Interviewer: The target is the molybdopterin synthase sulfur carrier subunit from Bacillales: MNKVLLFAHLKEIAGQSSLEIDAAGQTVQSVRDTLVASLGNLDGVMIAVNEEFATDEIVIQAGDEIALIPPVSGG

The starting binder is a nanobody, numbered sequentially: QLQLVESGGGLVQAGGSLRLSCTASGSAYAMGWFRQGPGKEREFVAYITTKSGSTYYADSVKGRFTISRDNAKNTLYLQMNSLKSEDTAVYYCAAFSRDSDYPYDVWGKGTRVTVSS

Predicted complex (target, then binder):
């Protein structure tokens, strides 16, 4: 399982400050595509894995912490 | 409570350089600079992660601005070179941190940069 931290307006969209997903073996790109369905457009959102910005080809491992950091504050 | 204090803003001639500083009272997940020009919405300038020092820049500043961090002093810097009138804005330091499992963002009060011809 992977915890997804939702910064700024993303936690308002989800109605909670974090999500738990099963992303082990998926790329960051695959996780981004999957989360669009629940969070909406993620263009420009930076993704960090274990406190390090990740490129889209990085593969998620079990227990990895994922953070979604939008490029602007929703307020 | 994480607090951010910006400094280094001022009046500078086009083509000139200026260095902004932001001192954080504690650690953050990531830090960045944003700016708001006259009559415009706030826009992203640059990010840096605390752990690895990974950087990311807006296209409008790439090659001219450099973000860096002194981890020992929790101080964020923005080196701005080749300044243009369109860089005139209030520059905000931002930190993206968390309290246990609750992520939050913190913003400084801003520092004004005016680029004159």
């Amino acid at each position: 399982m992977n915890k997804v931290l939702l910064f700024a307006h993303l936690k308002e969209i989800a109605g909670q400050s974090s999500l738990e997903i099963d992303a082990a073996g998926q790329t960051v790109q695959s996780v981004r595509d999957t989360l669009v369905a629940s969070l909406g457009n993620l263009d420009g959102v930076m993704i960090a894995v274990n406190e390090e910005f990740a490129t889209d080809e990085i593969v998620i491992q079990a227990g990895d912490e994922i953070a979604l950091i939008p490029p602007v504050s929703g307020g | 409570q994480l607090q951010l204090v910006e400094s280094g803003g001022g009046l500078v001639q086009a083509g000139g350089s200026l260095r902004l500083s932001c001192t954080a009272s504690g650690s953050a997940y990531a830090m960045g600079w944003f700016r708001q020009g006259p009559g415009k919405e706030r826009e992203f300038v640059a990010y840096i992660t605390t752990k690895s020092g990974s950087t990311y820049y807006a296209d409008s500043v790439k090659g001219r601005f450099t973000i860096s961090r002194d981890n020992a002093k929790n101080t964020l810097y923005l080196q701005m070179n080749s300044l243009k009138s369109e860089d005139t804005a209030v520059y905000y330091c931002a930190a993206f941190s968390r309290d246990s499992d609750y992520p939050y963002d913190v913003w400084g009060k801003g520092t004004r940069v005016t680029v004159s011809s």

Designer: The structures and the effects of every substitution are inferred by computation, not measured.

Interviewer: Binder P103 rests against target L5, L6, F7 and S17, and its backbone hydrogen-bonds to K11. Does P103T tighten or loosen the modelled complex?

Designer: Neither; it is about unchanged, so the starting design remains our template, the best so far. The pose shifts, and threonine finds no stable partner. New contacts elsewhere, including binder Y29 with target F7, may compensate.

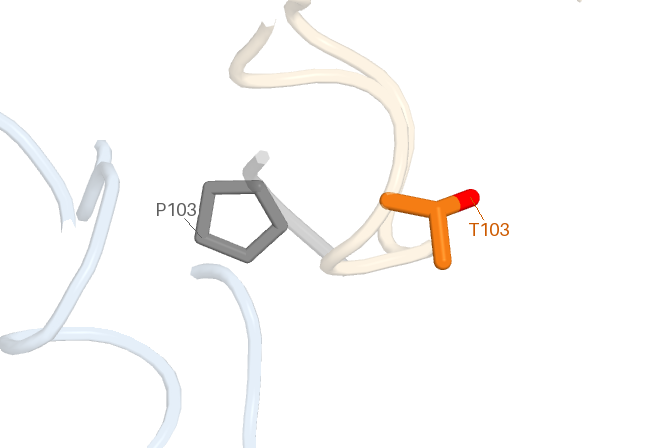
P103T, with the old binder overlaid on the new pose, old side chain gray and new orange; target residues, otherwise blue, are too distant to appear. In every panel, a dashed line is a polar contact in that particular model; some don't hold up in repeat predictions, and the text doesn't count them.

Interviewer: Binder Y29 touches target A48, E51, A67 and I69, while binder K51 meets target E51. What happens to binding with Y29N and K51R?

Designer: It is predicted to weaken. No reliable pose emerges, so losing the aromatic ring is only a plausible cause.

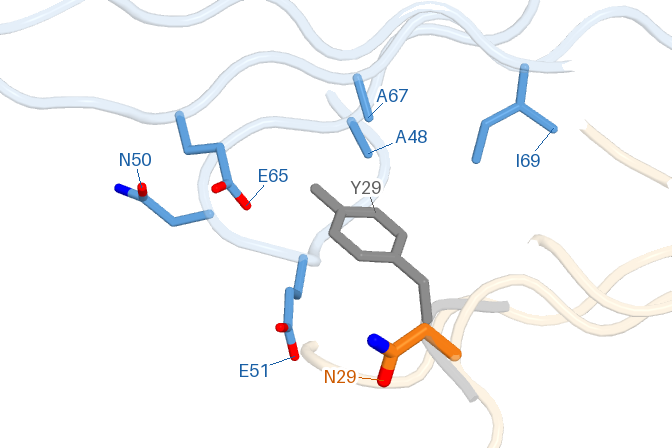
Y29N overlaid on the earlier pose, near target A48, E51, A67 and I69.

Interviewer: Binder Y47 lies against target M46, F53, I69 and P71, binder T49 against target E52 and F53, and binder Y102 against target K11 and S17. What do you anticipate from Y47P, T49A and Y102M?

Designer: A decline in predicted binding. The mutant has no trustworthy placement. Proline removes a broad packing surface and may distort the backbone, but any of the three could contribute.

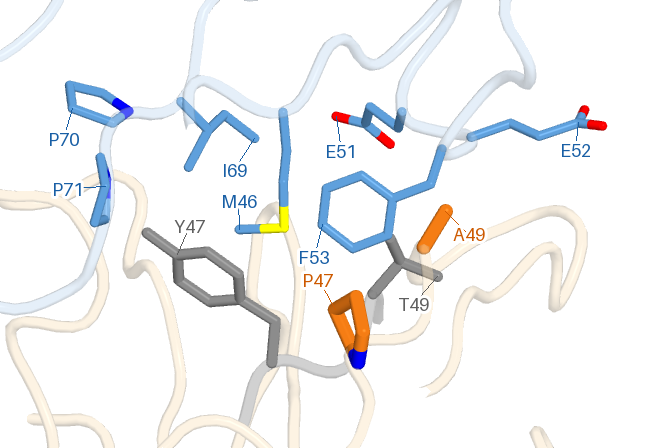
Y47P and T49A, with target M46, E52, F53, I69 and P71.

Interviewer: Binder A30 only grazes target F53 and I69, and P103 still sits by target L5, L6 and F7. How should A30V with P103T rank against the template?

Designer: Above it in predicted binding, so this becomes the template. V30 settles against target F53 and I69. T103 keeps proline's contacts and adds hydrogen bonds to target S17 and the L6 backbone. Since P103T alone is neutral, valine probably matters, perhaps by filling a hydrophobic gap and seating the binder so that threonine can bond.

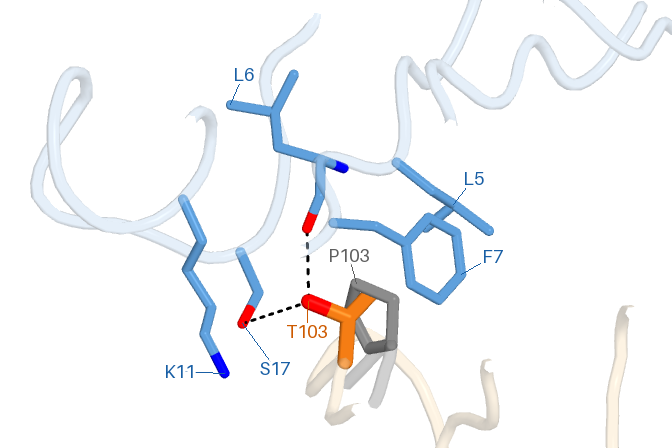
P103T among target L5, L6, F7, K11 and S17.

Interviewer: Besides V30 on that patch, binder F96 touches target F7, and R98 touches target L5 and forms salt bridges with E51 and E65. Do V30I, F96W and R98F damage the interface?

Designer: Yes, predicted binding suffers. I30 keeps valine's partners and W96 adds target I69, but F98 retains only L5. Lost charge pairing or crowding may be responsible.

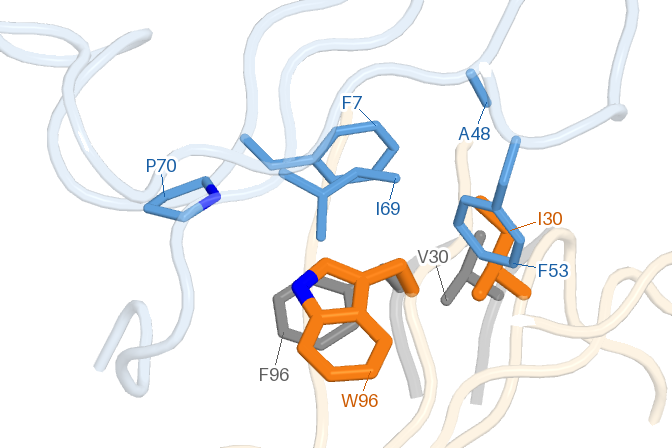
V30I and F96W, with target F7, F53 and I69.

Interviewer: Binder Y29 now contacts target L5, E51 and A67. Binder Y47 and S54 hydrogen-bond to the target backbone at P70 and F53, respectively. Do Y29K, Y47F and S54D tighten or loosen the modelled complex?

Designer: They loosen it greatly, leaving no dependable pose. The mutant gives up a ring and two hydroxyls and puts an acid near target E52, any of which might hurt.

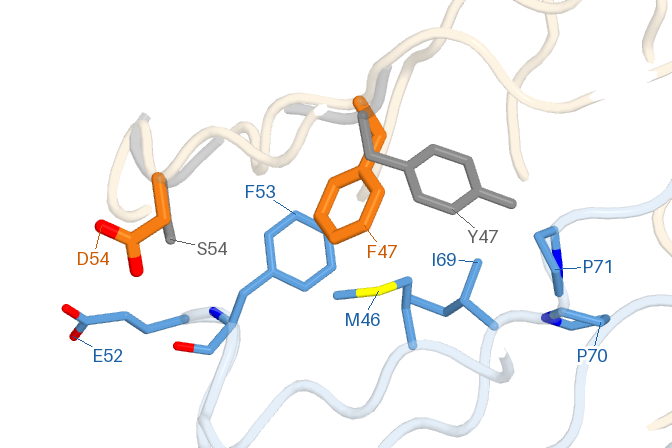
Y47F and S54D overlaid on the earlier pose, near target M46, E52, F53 and P70.

Interviewer: Binder V30 and T103 hold the contacts you described, S52 bonds to the target's E51 backbone, and S97 brushes target F7. What happens with V30G, S52R, S97M and T103W?

Designer: Predicted binding gets weaker. R52 gains a salt bridge to target E52, but G30 and M97 have no lasting contact, and W103 packs without threonine's hydrogen bonds. The losses apparently outweigh the new bridge.

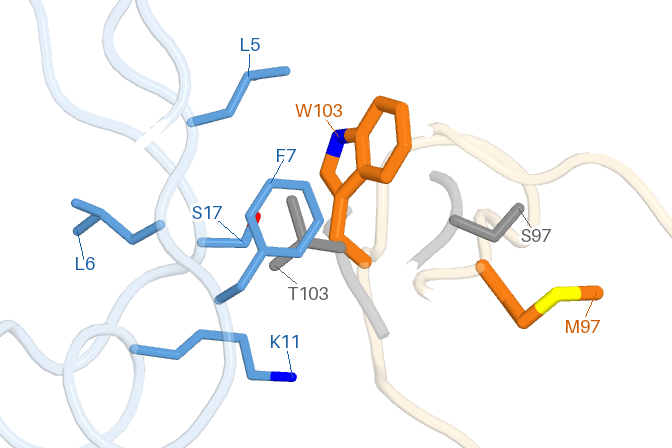
T103W and S97M, with target L5, F7 and S17.

Interviewer: What would you expect from S52Y alone, replacing the serine bonded to the target's E51 backbone?

Designer: Essentially no predicted change, so serine stays. Tyrosine lies against target E51 and E52, apparently an even trade of a hydrogen bond for packing.

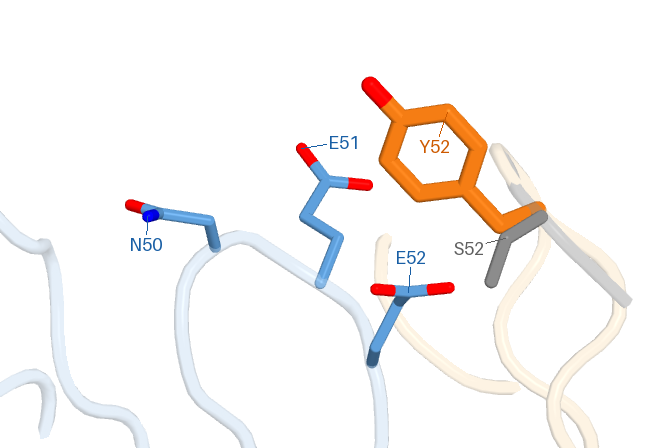
S52Y beside target N50, E51 and E52.

Interviewer: Binder K51 touches target E51, and S54 touches target E52. Binder T55 skims target F53, and Y104 skims target F7 and K11. Where does a mutant with K51H, S54F, T55L and Y104W rank?

Designer: Below the template in predicted binding. It adopts a different pose, with F54 against the target's own T55, W104 bonded to the target's V72 backbone, and H51 and L55 disengaged. The bulkier residues may not suit the earlier arrangement.

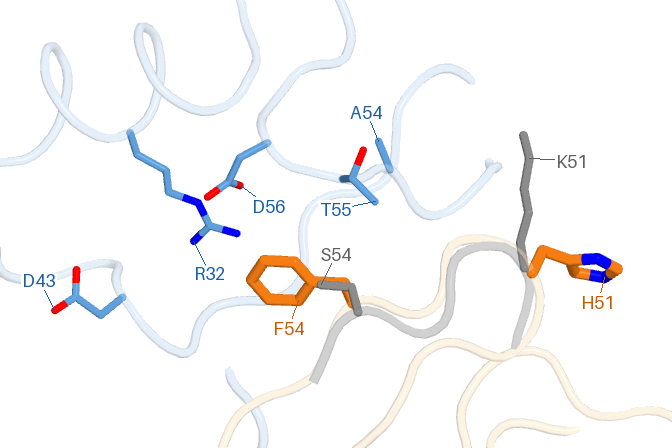
S54F and K51H, with the old binder overlaid on the new pose, near target A54, T55 and D56.

Interviewer: Binder R98 pairs with target E51 and E65. Can you tell me whether R98Q harms the interface?

Designer: Binding is expected to hold, and the template stays. Q98 meets target F7, while binder K51 and S52 gain backbone hydrogen bonds with target E51. Binder D101 loses its bridge to target K3. Arginine's salt bridges therefore seem dispensable, and their loss alone probably doesn't explain the mutant containing R98F.

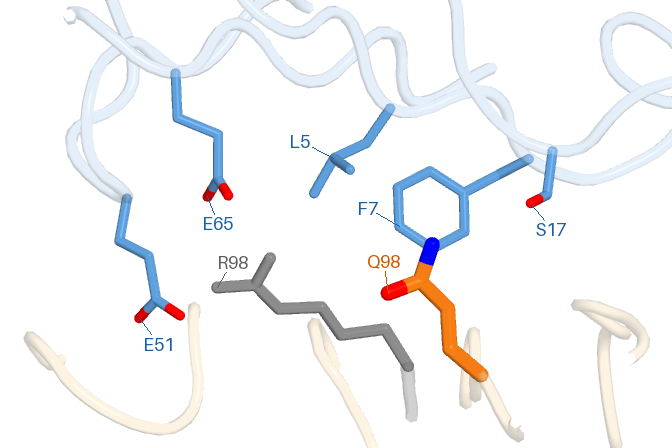
R98Q, with target L5, F7, E51 and E65.

Interviewer: Binder T49 touches target E51 and F53 and bonds to the E51 backbone. In the model, is the complex tighter or looser with T49I?

Designer: Tighter, and I49 joins the template. Isoleucine gives up the hydrogen bond but spans target E51, E52 and F53. Its larger nonpolar surface probably suits the phenyl ring and the glutamates' carbon stems.

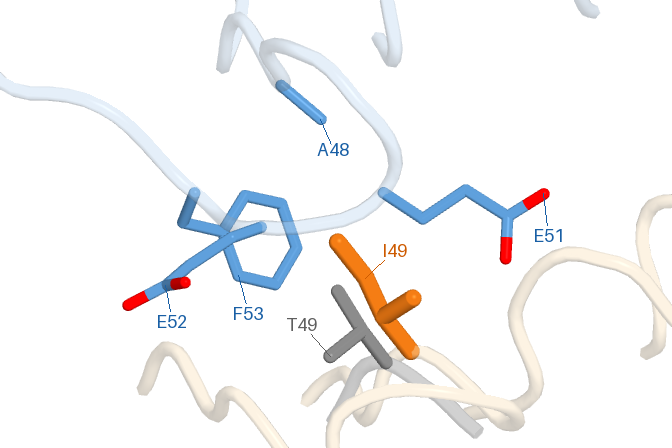
T49I beside target A48, E51, E52 and F53.

Interviewer: Binder Y29 covers target L5, F7, E51 and A67, and Y56 meets target M46 and F53. Binder D101 grazes target S17, to which T103 bonds. What happens with Y29A, Y56L, D101S and T103Q?

Designer: Predicted binding falls sharply. A29 keeps only target F7, Q103 just brushes target K11, and S101 has no stable partner, although L56 preserves its contacts. Every mutant replacing Y29 so far fares poorly, suggesting that the ring matters, though none isolates it.

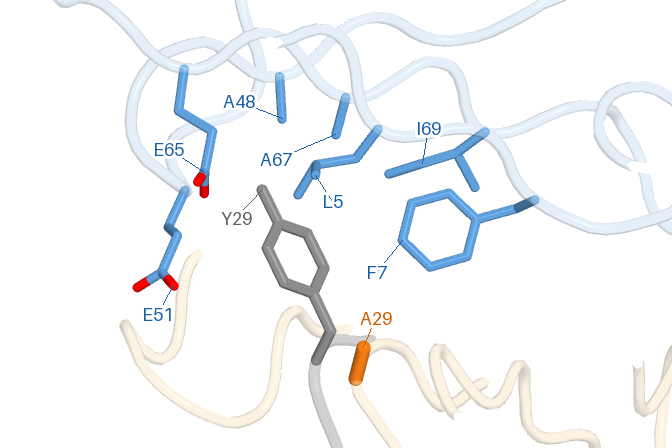
Y29A, with target L5, F7, E51 and A67.

Interviewer: Binder S100 has no persistent target contact. What do you anticipate from S100G?

Designer: Essentially no change in computed binding, so it isn't kept. Glycine makes no steady contact either, and its extra flexibility seems to matter little.

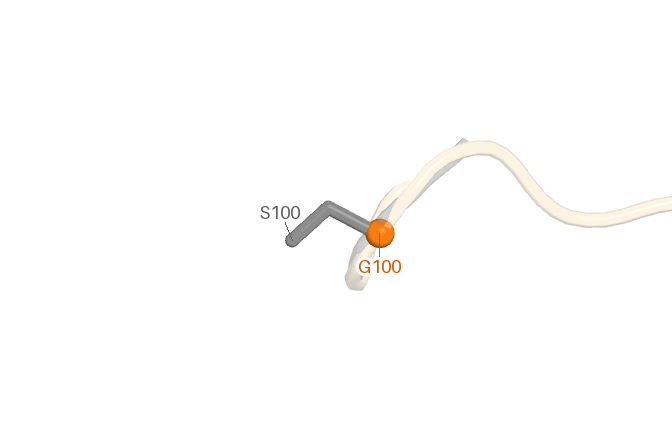
S100G, with no target residue near enough to draw.

Interviewer: Binder K51 leans on target E51, Y102 grazes target K11 and S17, and T103 bonds to target L6, K11 and S17. How do K51R, Y102D and T103A together rank?

Designer: Above the template in the predictions, so all three carry forward. R51 forms a salt bridge with target E51, D102 only skims target K11, and A103 loses threonine's contacts. Better charge matching may help, but the contacts don't fully explain the gain.

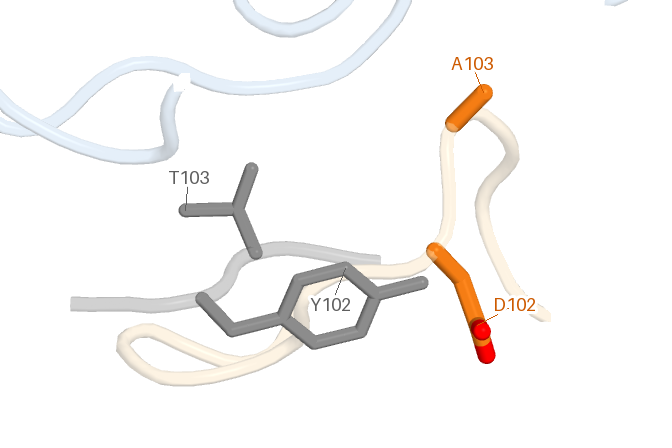
T103A and Y102D, with the old binder overlaid on the new pose and no target residue within drawing range.

Interviewer: Binder I49 spans target E51 to F53, F96 touches target F7, R98 meets target L5 and E65, and Y104 has no regular partner. Do I49T, F96L, R98P and Y104F damage the interface?

Designer: Yes, binding is predicted to suffer. T49 regains its backbone bond but packs only against target F53. L96 reaches target F7 and V72, P98 meets target L5 and F7, and F104 stays free. Undoing the favorable isoleucine probably contributes, and proline may strain the loop.

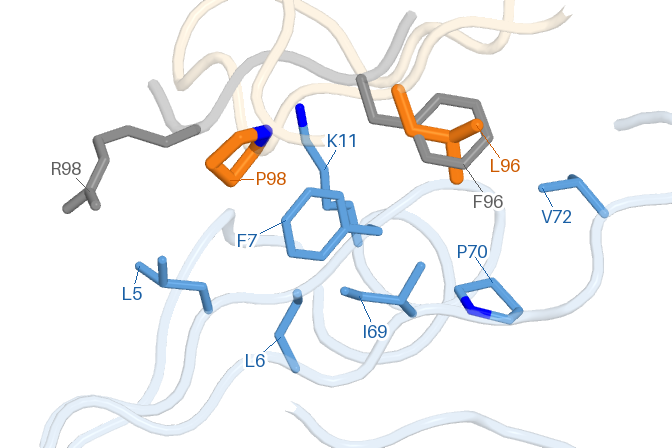
R98P and F96L, with target L5, F7 and V72.

Interviewer: Binder S97 hardly reaches target F7. Does S97V tighten or loosen the modelled complex?

Designer: Neither, so the template stands. Valine's contact with F7 is just as marginal, which probably explains it.

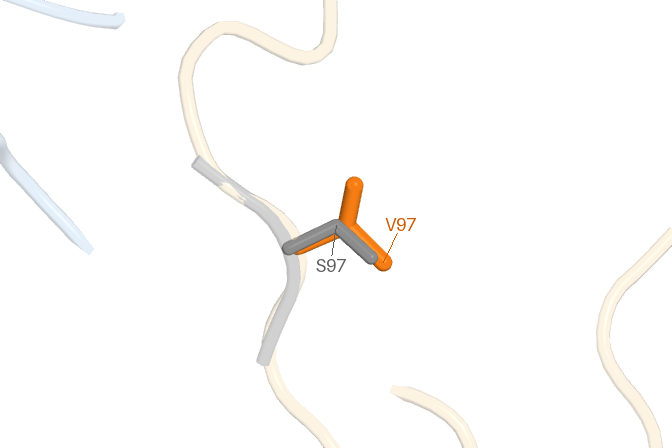
S97V, with no target residue close enough to show.

Interviewer: Binder T50 and A103 lack stable contacts, S97 skims target F7, and R98 touches target L5 and pairs with E65. What happens with T50W, S97V, R98Y and A103T?

Designer: Predicted binding improves, making this the template. Y98 lies on target L5 and F7 and hydrogen-bonds to K3, while T103 again bonds to target L6, K11 and S17. Binder D101 and D102 form salt bridges with target K3 and K11, respectively. W50 has no steady contact and V97 stays marginal, so a better-seated loop from 98 to 103 is the likely reason, though no single substitution can take credit.

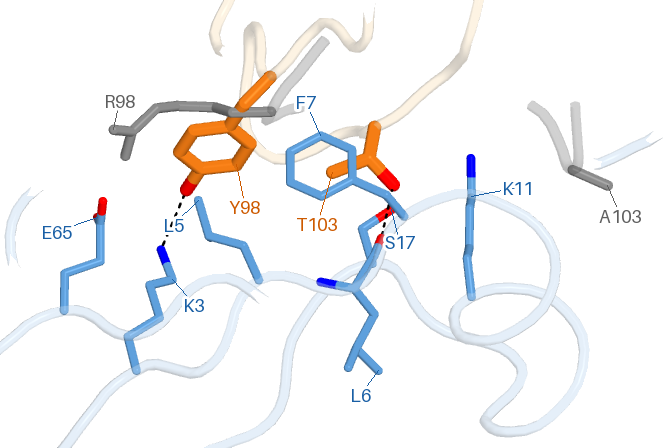
R98Y and A103T among target K3, L5, L6, F7, K11 and S17.

Interviewer: Binder I49 still rests on target E51, E52 and F53. What would you anticipate from I49H?

Designer: A steep decline in predicted binding. Histidine keeps only target E51, while binder Y29 loses target E51 and Y98 loses target F7. A flat, polar ring seems to fit poorly where branched threonine and isoleucine both reach F53.

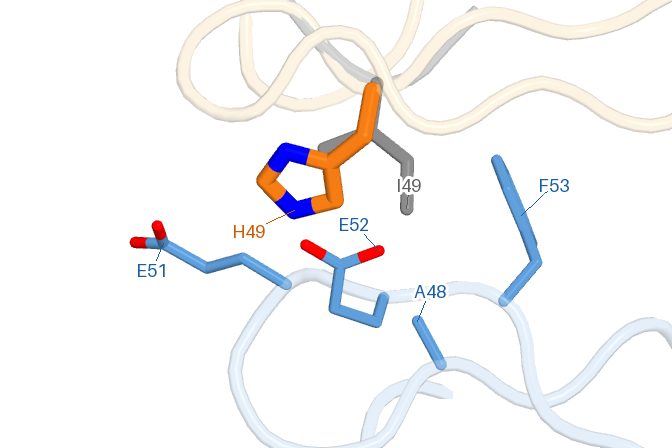
I49H beside target A48, E51, E52 and F53.

Interviewer: Which design is best overall?

Designer: The template carrying A30V, T49I, T50W, K51R, S97V, R98Y, Y102D and P103T. It has a confidently modelled interface and is predicted to bind far better than the start.

Its sequence is: QLQLVESGGGLVQAGGSLRLSCTASGSAYVMGWFRQGPGKEREFVAYIIWRSGSTYYADSVKGRFTISRDNAKNTLYLQMNSLKSEDTAVYYCAAFVYDSDDTYDVWGKGTRVTVSS

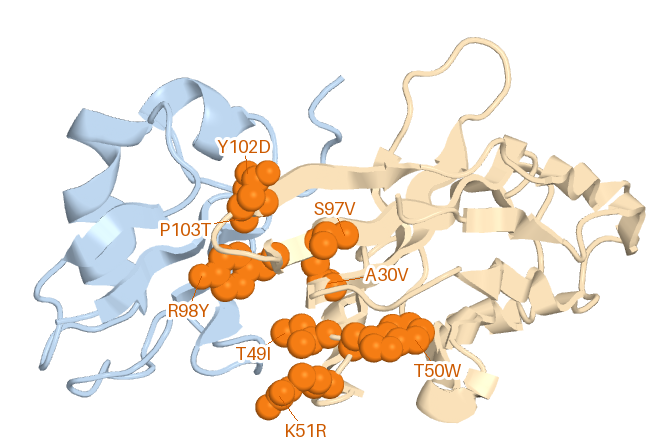
The whole final complex, with the target pale blue, the binder pale orange and side chains that differ from the start as orange spheres.

Interviewer: What does this target want from a binder?

Designer: The predictions favor covering its hydrophobic surface with aromatic rings. Binder Y29, F96 and Y98 gather around target F7, binder Y47 and Y56 cover target M46 and F53, and binder F34 and F44 meet target P71. They also favor branched nonpolar side chains: valine at binder position 30, by target I69, and isoleucine at 49, by target F53, the only gain shown by a lone substitution.

Around that core, the favored design matches charges, pairing binder R51, D101 and D102 with target E51, K3 and K11, respectively. Small hydroxyl residues at binder 54 and 103 supply hydrogen bonds, although one improved mutant has alanine at 103.

The predictions argue most directly against histidine at 49. Less certainly, because those substitutions come in groups, they discourage replacing Y29, Y47, S54 or F96, shrinking 30 to glycine, or putting a large side chain at 103.